Nanobody variants against antibiotic biosynthesis monooxygenase

Target, antibiotic biosynthesis monooxygenase: MIRRIWHGWTSPENADTYEALLKTEIFPAILAKRVRGFRRIELLRRPLGDEVEFVTIMWFDSIEAVKAFAGEDHETAYVPAKARAVLARFDVRSQHYELRETREGEDGEVGEDEETSGSSAGDAAPS

Starting nanobody, numbered sequentially: QVQLVESGGGLVQAGGSLRLSCAASGSIFPIYEMGWYRQAPGKQRELVAAITSNGTTNYGDFVKGRFTISRGNAKNTVYLQMNSLSVEDTAVYYCAAITATRSGIAKVYWGQGTQVTVSS

Predicted complex (target, then binder):
Amino acid sequence: MIRRIWHGWTSPENADTYEALLKTEIFPAILAKRVRGFRRIELLRRPLGDEVEFVTIMWFDSIEAVKAFAGEDHETAYVPAKARAVLARFDVRSQHYELRETREGEDGEVGEDEETSGSSAGDAAPS
Amino acid sequence: QVQLVESGGGLVQAGGSLRLSCAASGSIFPIYEMGWYRQAPGKQRELVAAITSNGTTNYGDFVKGRFTISRGNAKNTVYLQMNSLSVEDTAVYYCAAITATRSGIAKVYWGQGTQVTVSS
């Protein structure tokens, strides 16, 4: 299980344009390839004042699946010209991490309200 | 820290040709790619042509074989040969250079732009 991580930065004024480009053109094109062993792509965004940072996290079953997506020189990032027109800085190479462990957290909102709803008397509110 | 100097813009008749040049200086990191982008008033900046350090080229769809990007003999110099110009090519043309830093992050640098005006 591999996570392929990439970083890019825009000016604040270019950030929405770049996000729309990712959502409407780049991500659909990636999904349309139907690469065997590709599972998910996530987009993260945070403001840094003078820049806006974007992170993409792609989920692959293996390095071989990454190579099927990115070619034999699989660490090279693909940054199309439309993206270069709005990016200020970006990773030349994507980082690849082997997943070693996952642990599920439990939401702290599970509480007394759910315990009371588990009884037969939990139907008192709707009438 | 990287400075880009464009030249070769100006006024030209429709059907004519221009050659733009750009030289990059002040980079302490290798330049990965150089290229040309243009922006007409009220329009978004769009790719015209780019060339990587390995000689790979990429052109905007509107170019349709009319323009050619090339590397100069001088280090970090590129040219854009523009043929069969039309009034729709009127724009400010910006040179761009992309360097990689020590951390492997590319940074995009822009020139001041050179005006190209095509009259009918």
């Amino acid at each position: 299980m591999i996570r392929r991580i990439w970083h890019g930065w825009t000016s604040p004024e270019n950030a929405d344009t770049y996000e729309a480009l990712l959502k409407t053109e780049i991500f659909p094109a990636i999904l349309a390839k139907r690469v065997r062993g590709f599972r998910r792509i996530e987009l993260l965004r945070r403001p840094l004042g003078d820049e806006v940072e974007f992170v993409t996290i792609m989920w692959f079953d293996s390095i071989e699946a990454v190579k099927a997506f990115a070619g034999e020189d699989h660490e090279t990032a693909y940054v199309p010209a439309k993206a270069r027109a709005v990016l200020a800085r970006f990773d030349v190479r994507s980082q690849h991490y082997e997943l070693r462990e996952t642990r599920e957290g439990e939401d702290g909102e599970v509480g007394e309200d759910e315990e009371t709803s588990g009884s037969s008397a939990g139907d008192a509110a709707p009438s | 820290q990287v400075q880009l100097v464009e030249s070769g813009g100006g006024l030209v008749q429709a059907g004519g040709s221009l050659r733009l040049s750009c030289a990059a200086s002040g980079s302490i990191f290798p330049i990965y790619e150089m290229g040309w982008y243009r922006q007409a008033p009220g329009k978004q900046r769009e790719l015209v042509a780019a060339i990587t350090s390995n000689g790979t080229t990429n052109y905007g769809d509107f170019v349709k074989g009319r323009f050619t990007i090339s590397r100069g003999n001088a280090k970090n110099t590129v040219y854009l040969q523009m043929n069969s110009l039309s009034v729709e090519d009127t724009a400010v043309y910006y040179c761009a250079a992309i360097t990689a830093t020590r951390s492997g992050i590319a940074k995009v640098y822009w020139g001041q732009g050179t005006q190209v005006t095509v009259s009918s």

All structures and outcomes described here were predicted by computation, and none was measured.

Trial 1. E33T, in CDR1 of the starting nanobody, made the modelled interaction far weaker. E33 had formed a salt bridge with R84 on a target helix, and with threonine in its place the nanobody could no longer be positioned reliably. A short, neutral side chain probably could not replace that charge pairing. The starting sequence remained the working design.

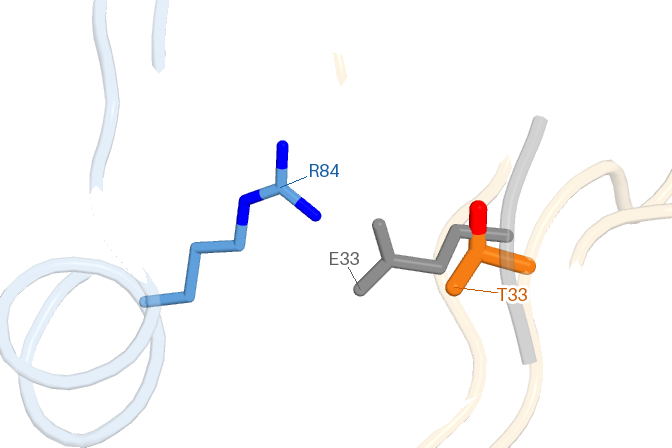
E33T and target R84, with the old side chain in gray, the new one in orange and the target residue in blue. Each close-up shows one of several predicted models, with close polar atoms joined by dashes; the text follows the consensus of the predictions, so the two can differ.

Trial 2. A106I, in CDR3, also weakened the modelled interaction greatly. A106 had rested against target F90, on a strand, and their backbones had been hydrogen bonded. The variant gave no dependable binding arrangement, so its contacts were uncertain. With the main chains so close, there may have been too little room for isoleucine. Alanine was kept.

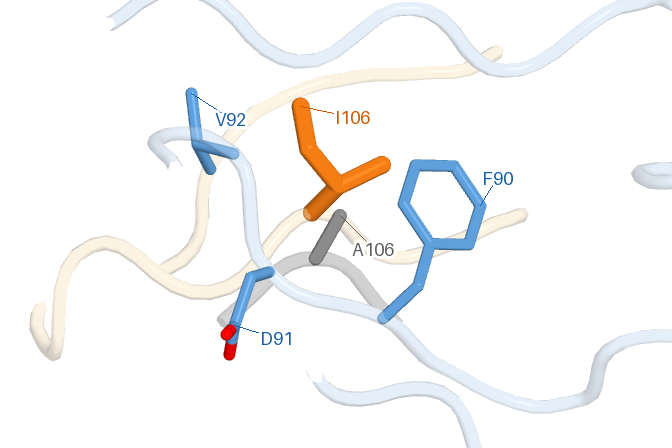
A106I beside target F90, D91 and V92.

Trial 3. With G104E, in CDR3, the modelled interaction stayed about the same. Glutamate preserved glycine's backbone hydrogen bond to target V92 and added packing against V92 and R93 in that target loop. Elsewhere, binder I98 lost contact with target F90, so the gain and loss may have offset each other. The mutation was not carried forward.

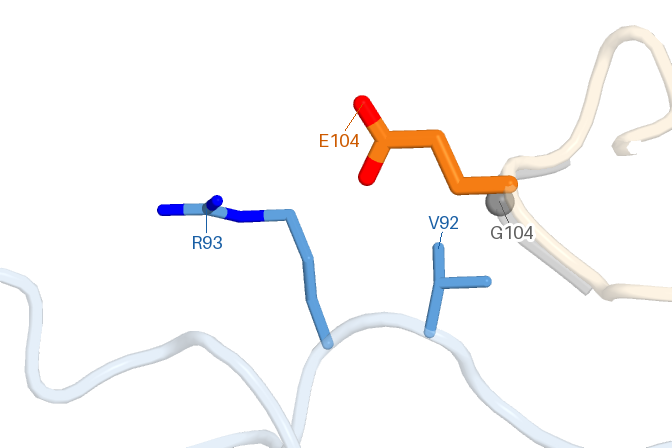
G104E with target V92 and R93.

Trial 4. A106K left the modelled interaction much weaker. As with isoleucine, no trustworthy complex emerged, where alanine had supported both packing and a backbone hydrogen bond with target F90. Since a flexible, charged side chain and a branched, nonpolar one both fared badly, size seemed the likeliest shared cause. The working design was unchanged.

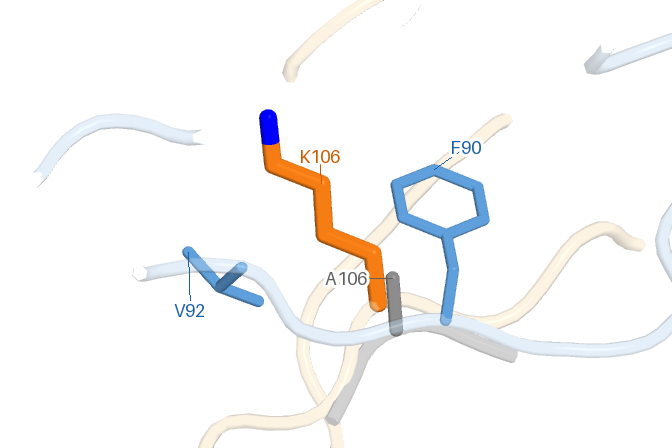
A106K near target F90 and V92.

Trial 5. K107Y, in CDR3, strengthened the modelled interaction. Lysine had only grazed target A88 and R89, whereas tyrosine lay against R89. An aromatic ring can offer a broad surface to an arginine, and the mutation also removed a positive charge from beside a positive target residue. Either effect could have helped. K107Y entered the working design.

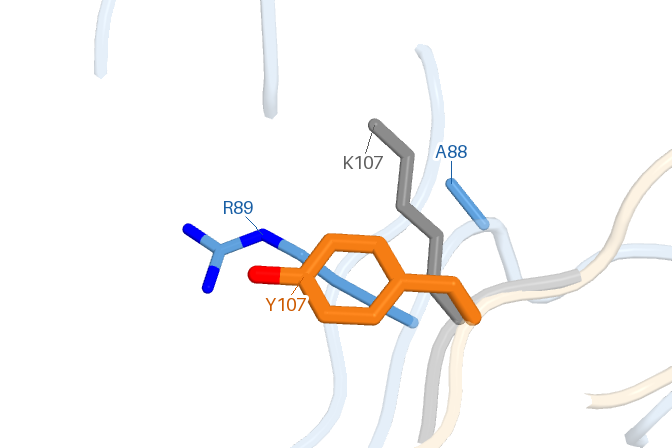
K107Y alongside target A88 and R89.

Trial 6. After I105R, in CDR3, the modelled interaction was far weaker. Isoleucine had made packing contacts with target W9, R89 and D91. Arginine touched target W9 and F90 and formed a salt bridge with D91, but it also brought its charge close to target R89. That repulsion, perhaps with the cost of partly burying a charge, appeared to outweigh the new bridge. I105 was retained.

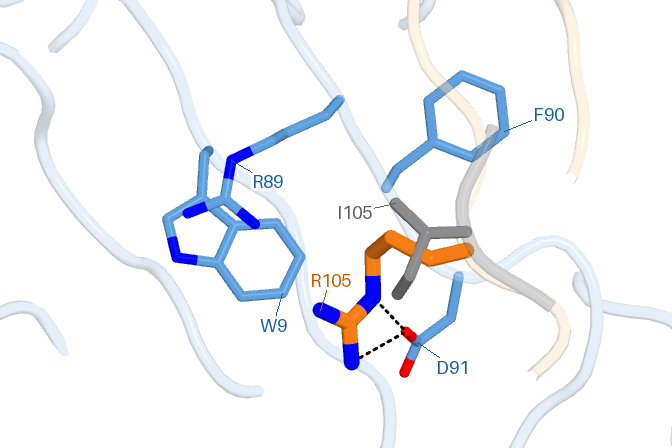
I105R among target W9, R89, F90 and D91.

Trial 7. N58E, in CDR2, gave a stronger modelled interaction. Asparagine had made only marginal contact with target A81 and R84, while glutamate formed a salt bridge with R84. Arginine can engage more than one carboxylate, so the added reach and negative charge plausibly complemented binder E33. The working design now carried N58E/K107Y.

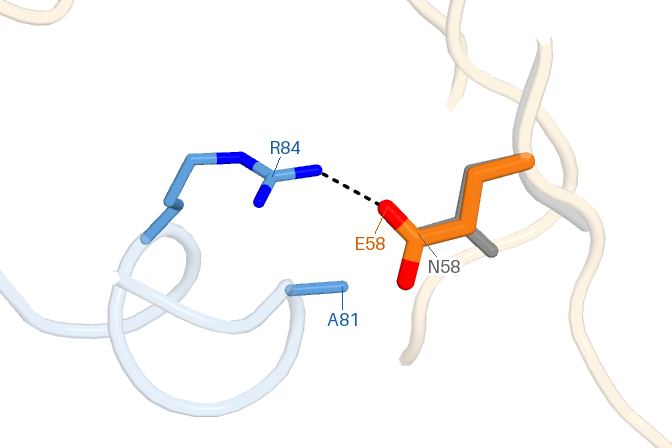
N58E with target A81 and R84.

Trial 8. E58Y made the modelled interaction weaker. Tyrosine settled against target A81 and R84 and hydrogen bonded to R84, but the salt bridge was gone. Extra surface and a neutral polar contact apparently did not make up for the lost charge pairing on this helix. Glutamate stayed in the working design.

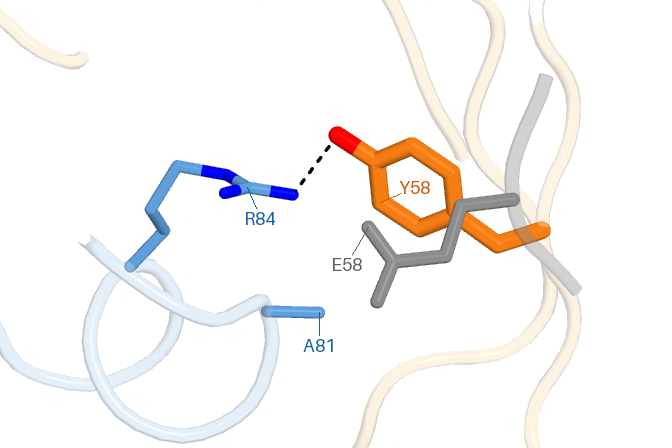
E58Y next to target A81 and R84.

Trial 9. With Y32I, in CDR1, the modelled interaction became stronger. Neither tyrosine nor isoleucine touched the target consistently, so the contacts did not explain the result. An indirect effect on the loop that presents binder E33 was possible, but remained a guess. The mutation was kept, making the working design Y32I/N58E/K107Y.

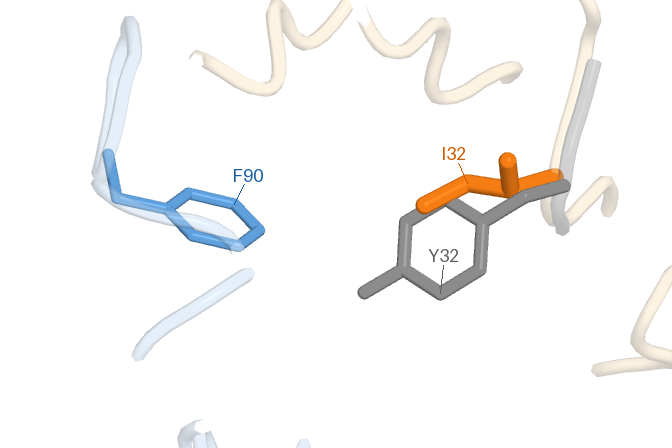
Y32I shown with target F90.

Trial 10. A50W, in CDR2, left the modelled interaction essentially unchanged. Alanine had scarcely reached target R84, whereas tryptophan pressed against it. Binder framework residue Y37 gained hydrogen bonds to target R84 and the backbone of target A81, along with packing against A81. However, binder E33 lost its salt bridge with R84. The large ring seemed to exchange one set of contacts around the helix for another of similar value, and it was not adopted.

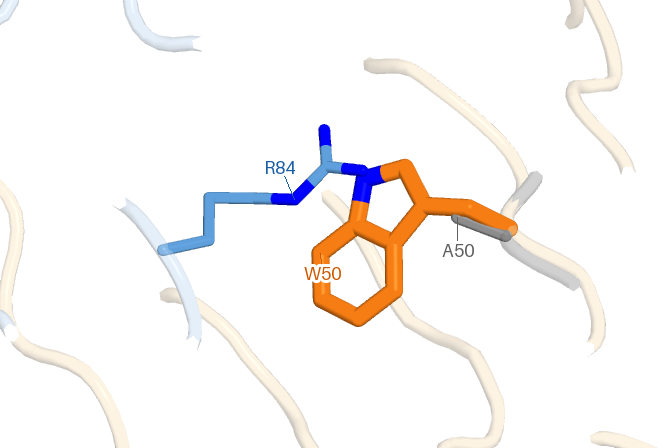
A50W beside target R84.

Trial 11. E58I sharply weakened the modelled interaction. The salt bridge to target R84 gave way to a faint contact with target A81, and binder V108 lost its packing against target F90. Unlike tyrosine, isoleucine had no side-chain hydrogen bond to offer R84, which may explain why it cost more. E58 was again retained.

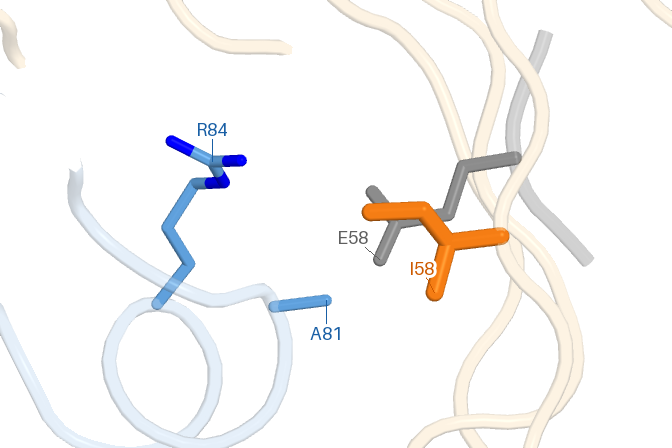
E58I near target A81 and R84.

Trial 12. A106W produced a far weaker modelled interaction. Tryptophan kept alanine's backbone hydrogen bond and packing with target F90 and also reached target V92, so the contacts alone did not account for the drop. Taken with isoleucine and lysine, the result suggested that fitting a larger group here strained the pairing between CDR3 and the target strand. The working design kept A106.

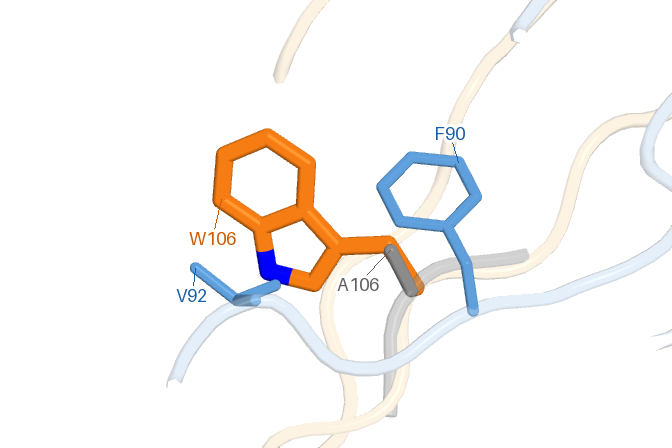
A106W with target F90 and V92.

Trial 13. With A106V, too, the modelled interaction was much weaker. Valine held the same backbone hydrogen bond as alanine and extended the packing from target F90 to V92. Even this modest enlargement was costly. All the replacements tried here were larger than alanine, which pointed to a tight limit on space whatever the chemistry. The mutation was set aside.

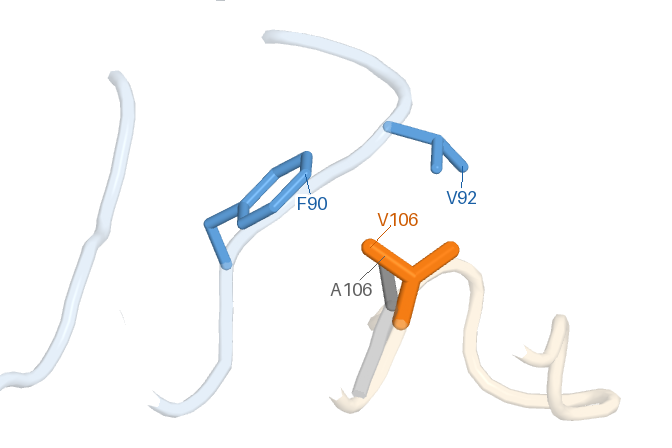
A106V alongside target F90 and V92.

Trial 14. Y107F made no appreciable difference to the modelled interaction. Phenylalanine lay against target R89 as tyrosine had. The hydroxyl therefore seemed dispensable, and the earlier gain at this position more likely came from the ring, the removal of lysine's charge, or both. Tyrosine remained in the working design.

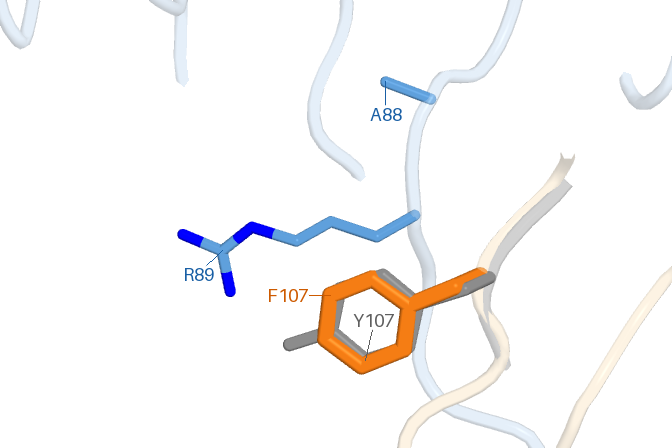
Y107F beside target A88 and R89.

Trial 15. V108F, in CDR3, greatly weakened the modelled interaction. Valine had packed against target F90 while its backbone hydrogen bonded to that of target A88. Phenylalanine touched target R84, L87 and F90, but the hydrogen bond disappeared, as did the contact between binder W110 and target A85. The bulky ring probably pushed this end of CDR3 out of position. V108 was kept.

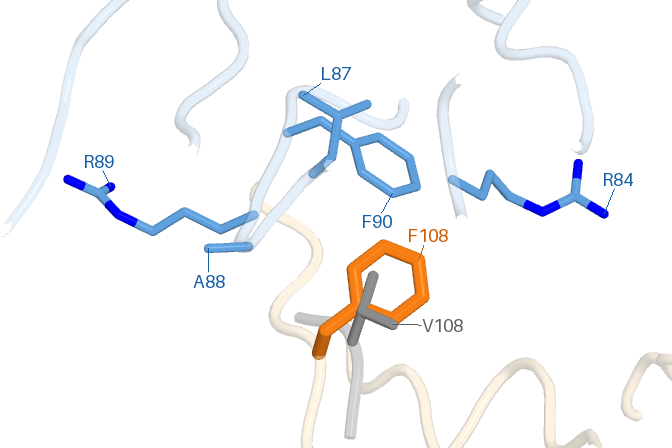
V108F among target R84, L87, A88, R89 and F90.

Trial 16. G104I made the modelled interaction far weaker. The backbone hydrogen bond to target V92 persisted and binder I105 gained contact with target F90, so the contacts offered no clear cause. Glutamate had been tolerated here in an earlier working design, which argued against a strict need for glycine. Isoleucine's branching close to the backbone may have suited the loop poorly. Glycine stayed.

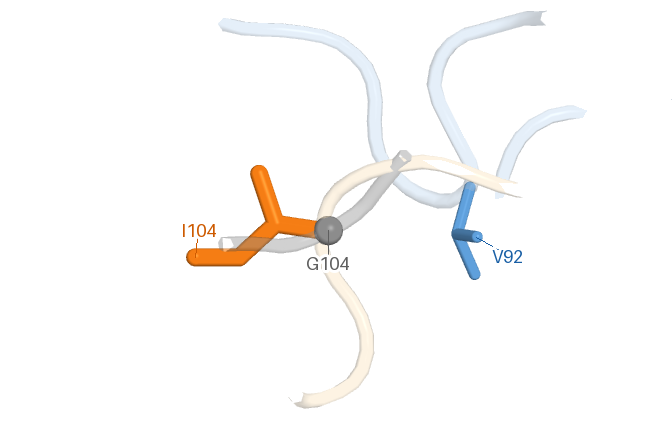
G104I next to target V92.

The best design overall was Y32I/N58E/K107Y. Its modelled interaction was far stronger than that of the starting nanobody, and its interface was predicted with confidence.

Final nanobody: QVQLVESGGGLVQAGGSLRLSCAASGSIFPIIEMGWYRQAPGKQRELVAAITSNGTTEYGDFVKGRFTISRGNAKNTVYLQMNSLSVEDTAVYYCAAITATRSGIAYVYWGQGTQVTVSS

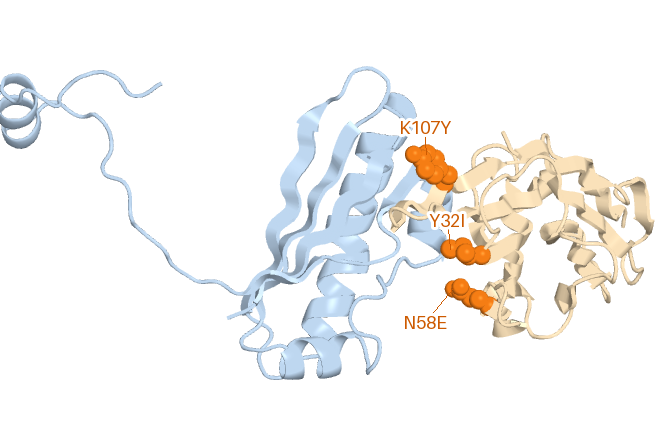
The whole final complex, with the target in pale blue, the binder in pale orange and the side chains that differ from the start as orange spheres.

On the target helix, the predictions favored acidic side chains at binder positions 33 and 58, both paired with target R84. The neutral replacements tried for either glutamate weakened the modelled interaction, although losing the E33 bridge was tolerated when E58 was present and A50W brought other contacts. Binder framework residues completed this patch, with L47 against target A81 and with Y37 and W110 against target A85, but none of them was varied.

Along target A88 to V92, the predictions favored a closely fitted CDR3, held by backbone hydrogen bonds from binder positions 104, 106 and 108. That fit was best served by glycine or glutamate at 104, nonpolar isoleucine at 105 against target W9 and R89, and an aromatic ring at 107 against R89. Small alanine at 106 and compact valine at 108 joined binder I98 around target F90. Isoleucine was also preferred to tyrosine at binder position 32, without any steady target contact.

The changes to avoid, by these predictions, were added bulk at binder positions 106 or 108, isoleucine at 104, and a positive charge at 105 near target R89. Several such variants made new contacts and still had far weaker modelled interactions, so added contact was a poor guide unless the side chain also suited the local space and charge.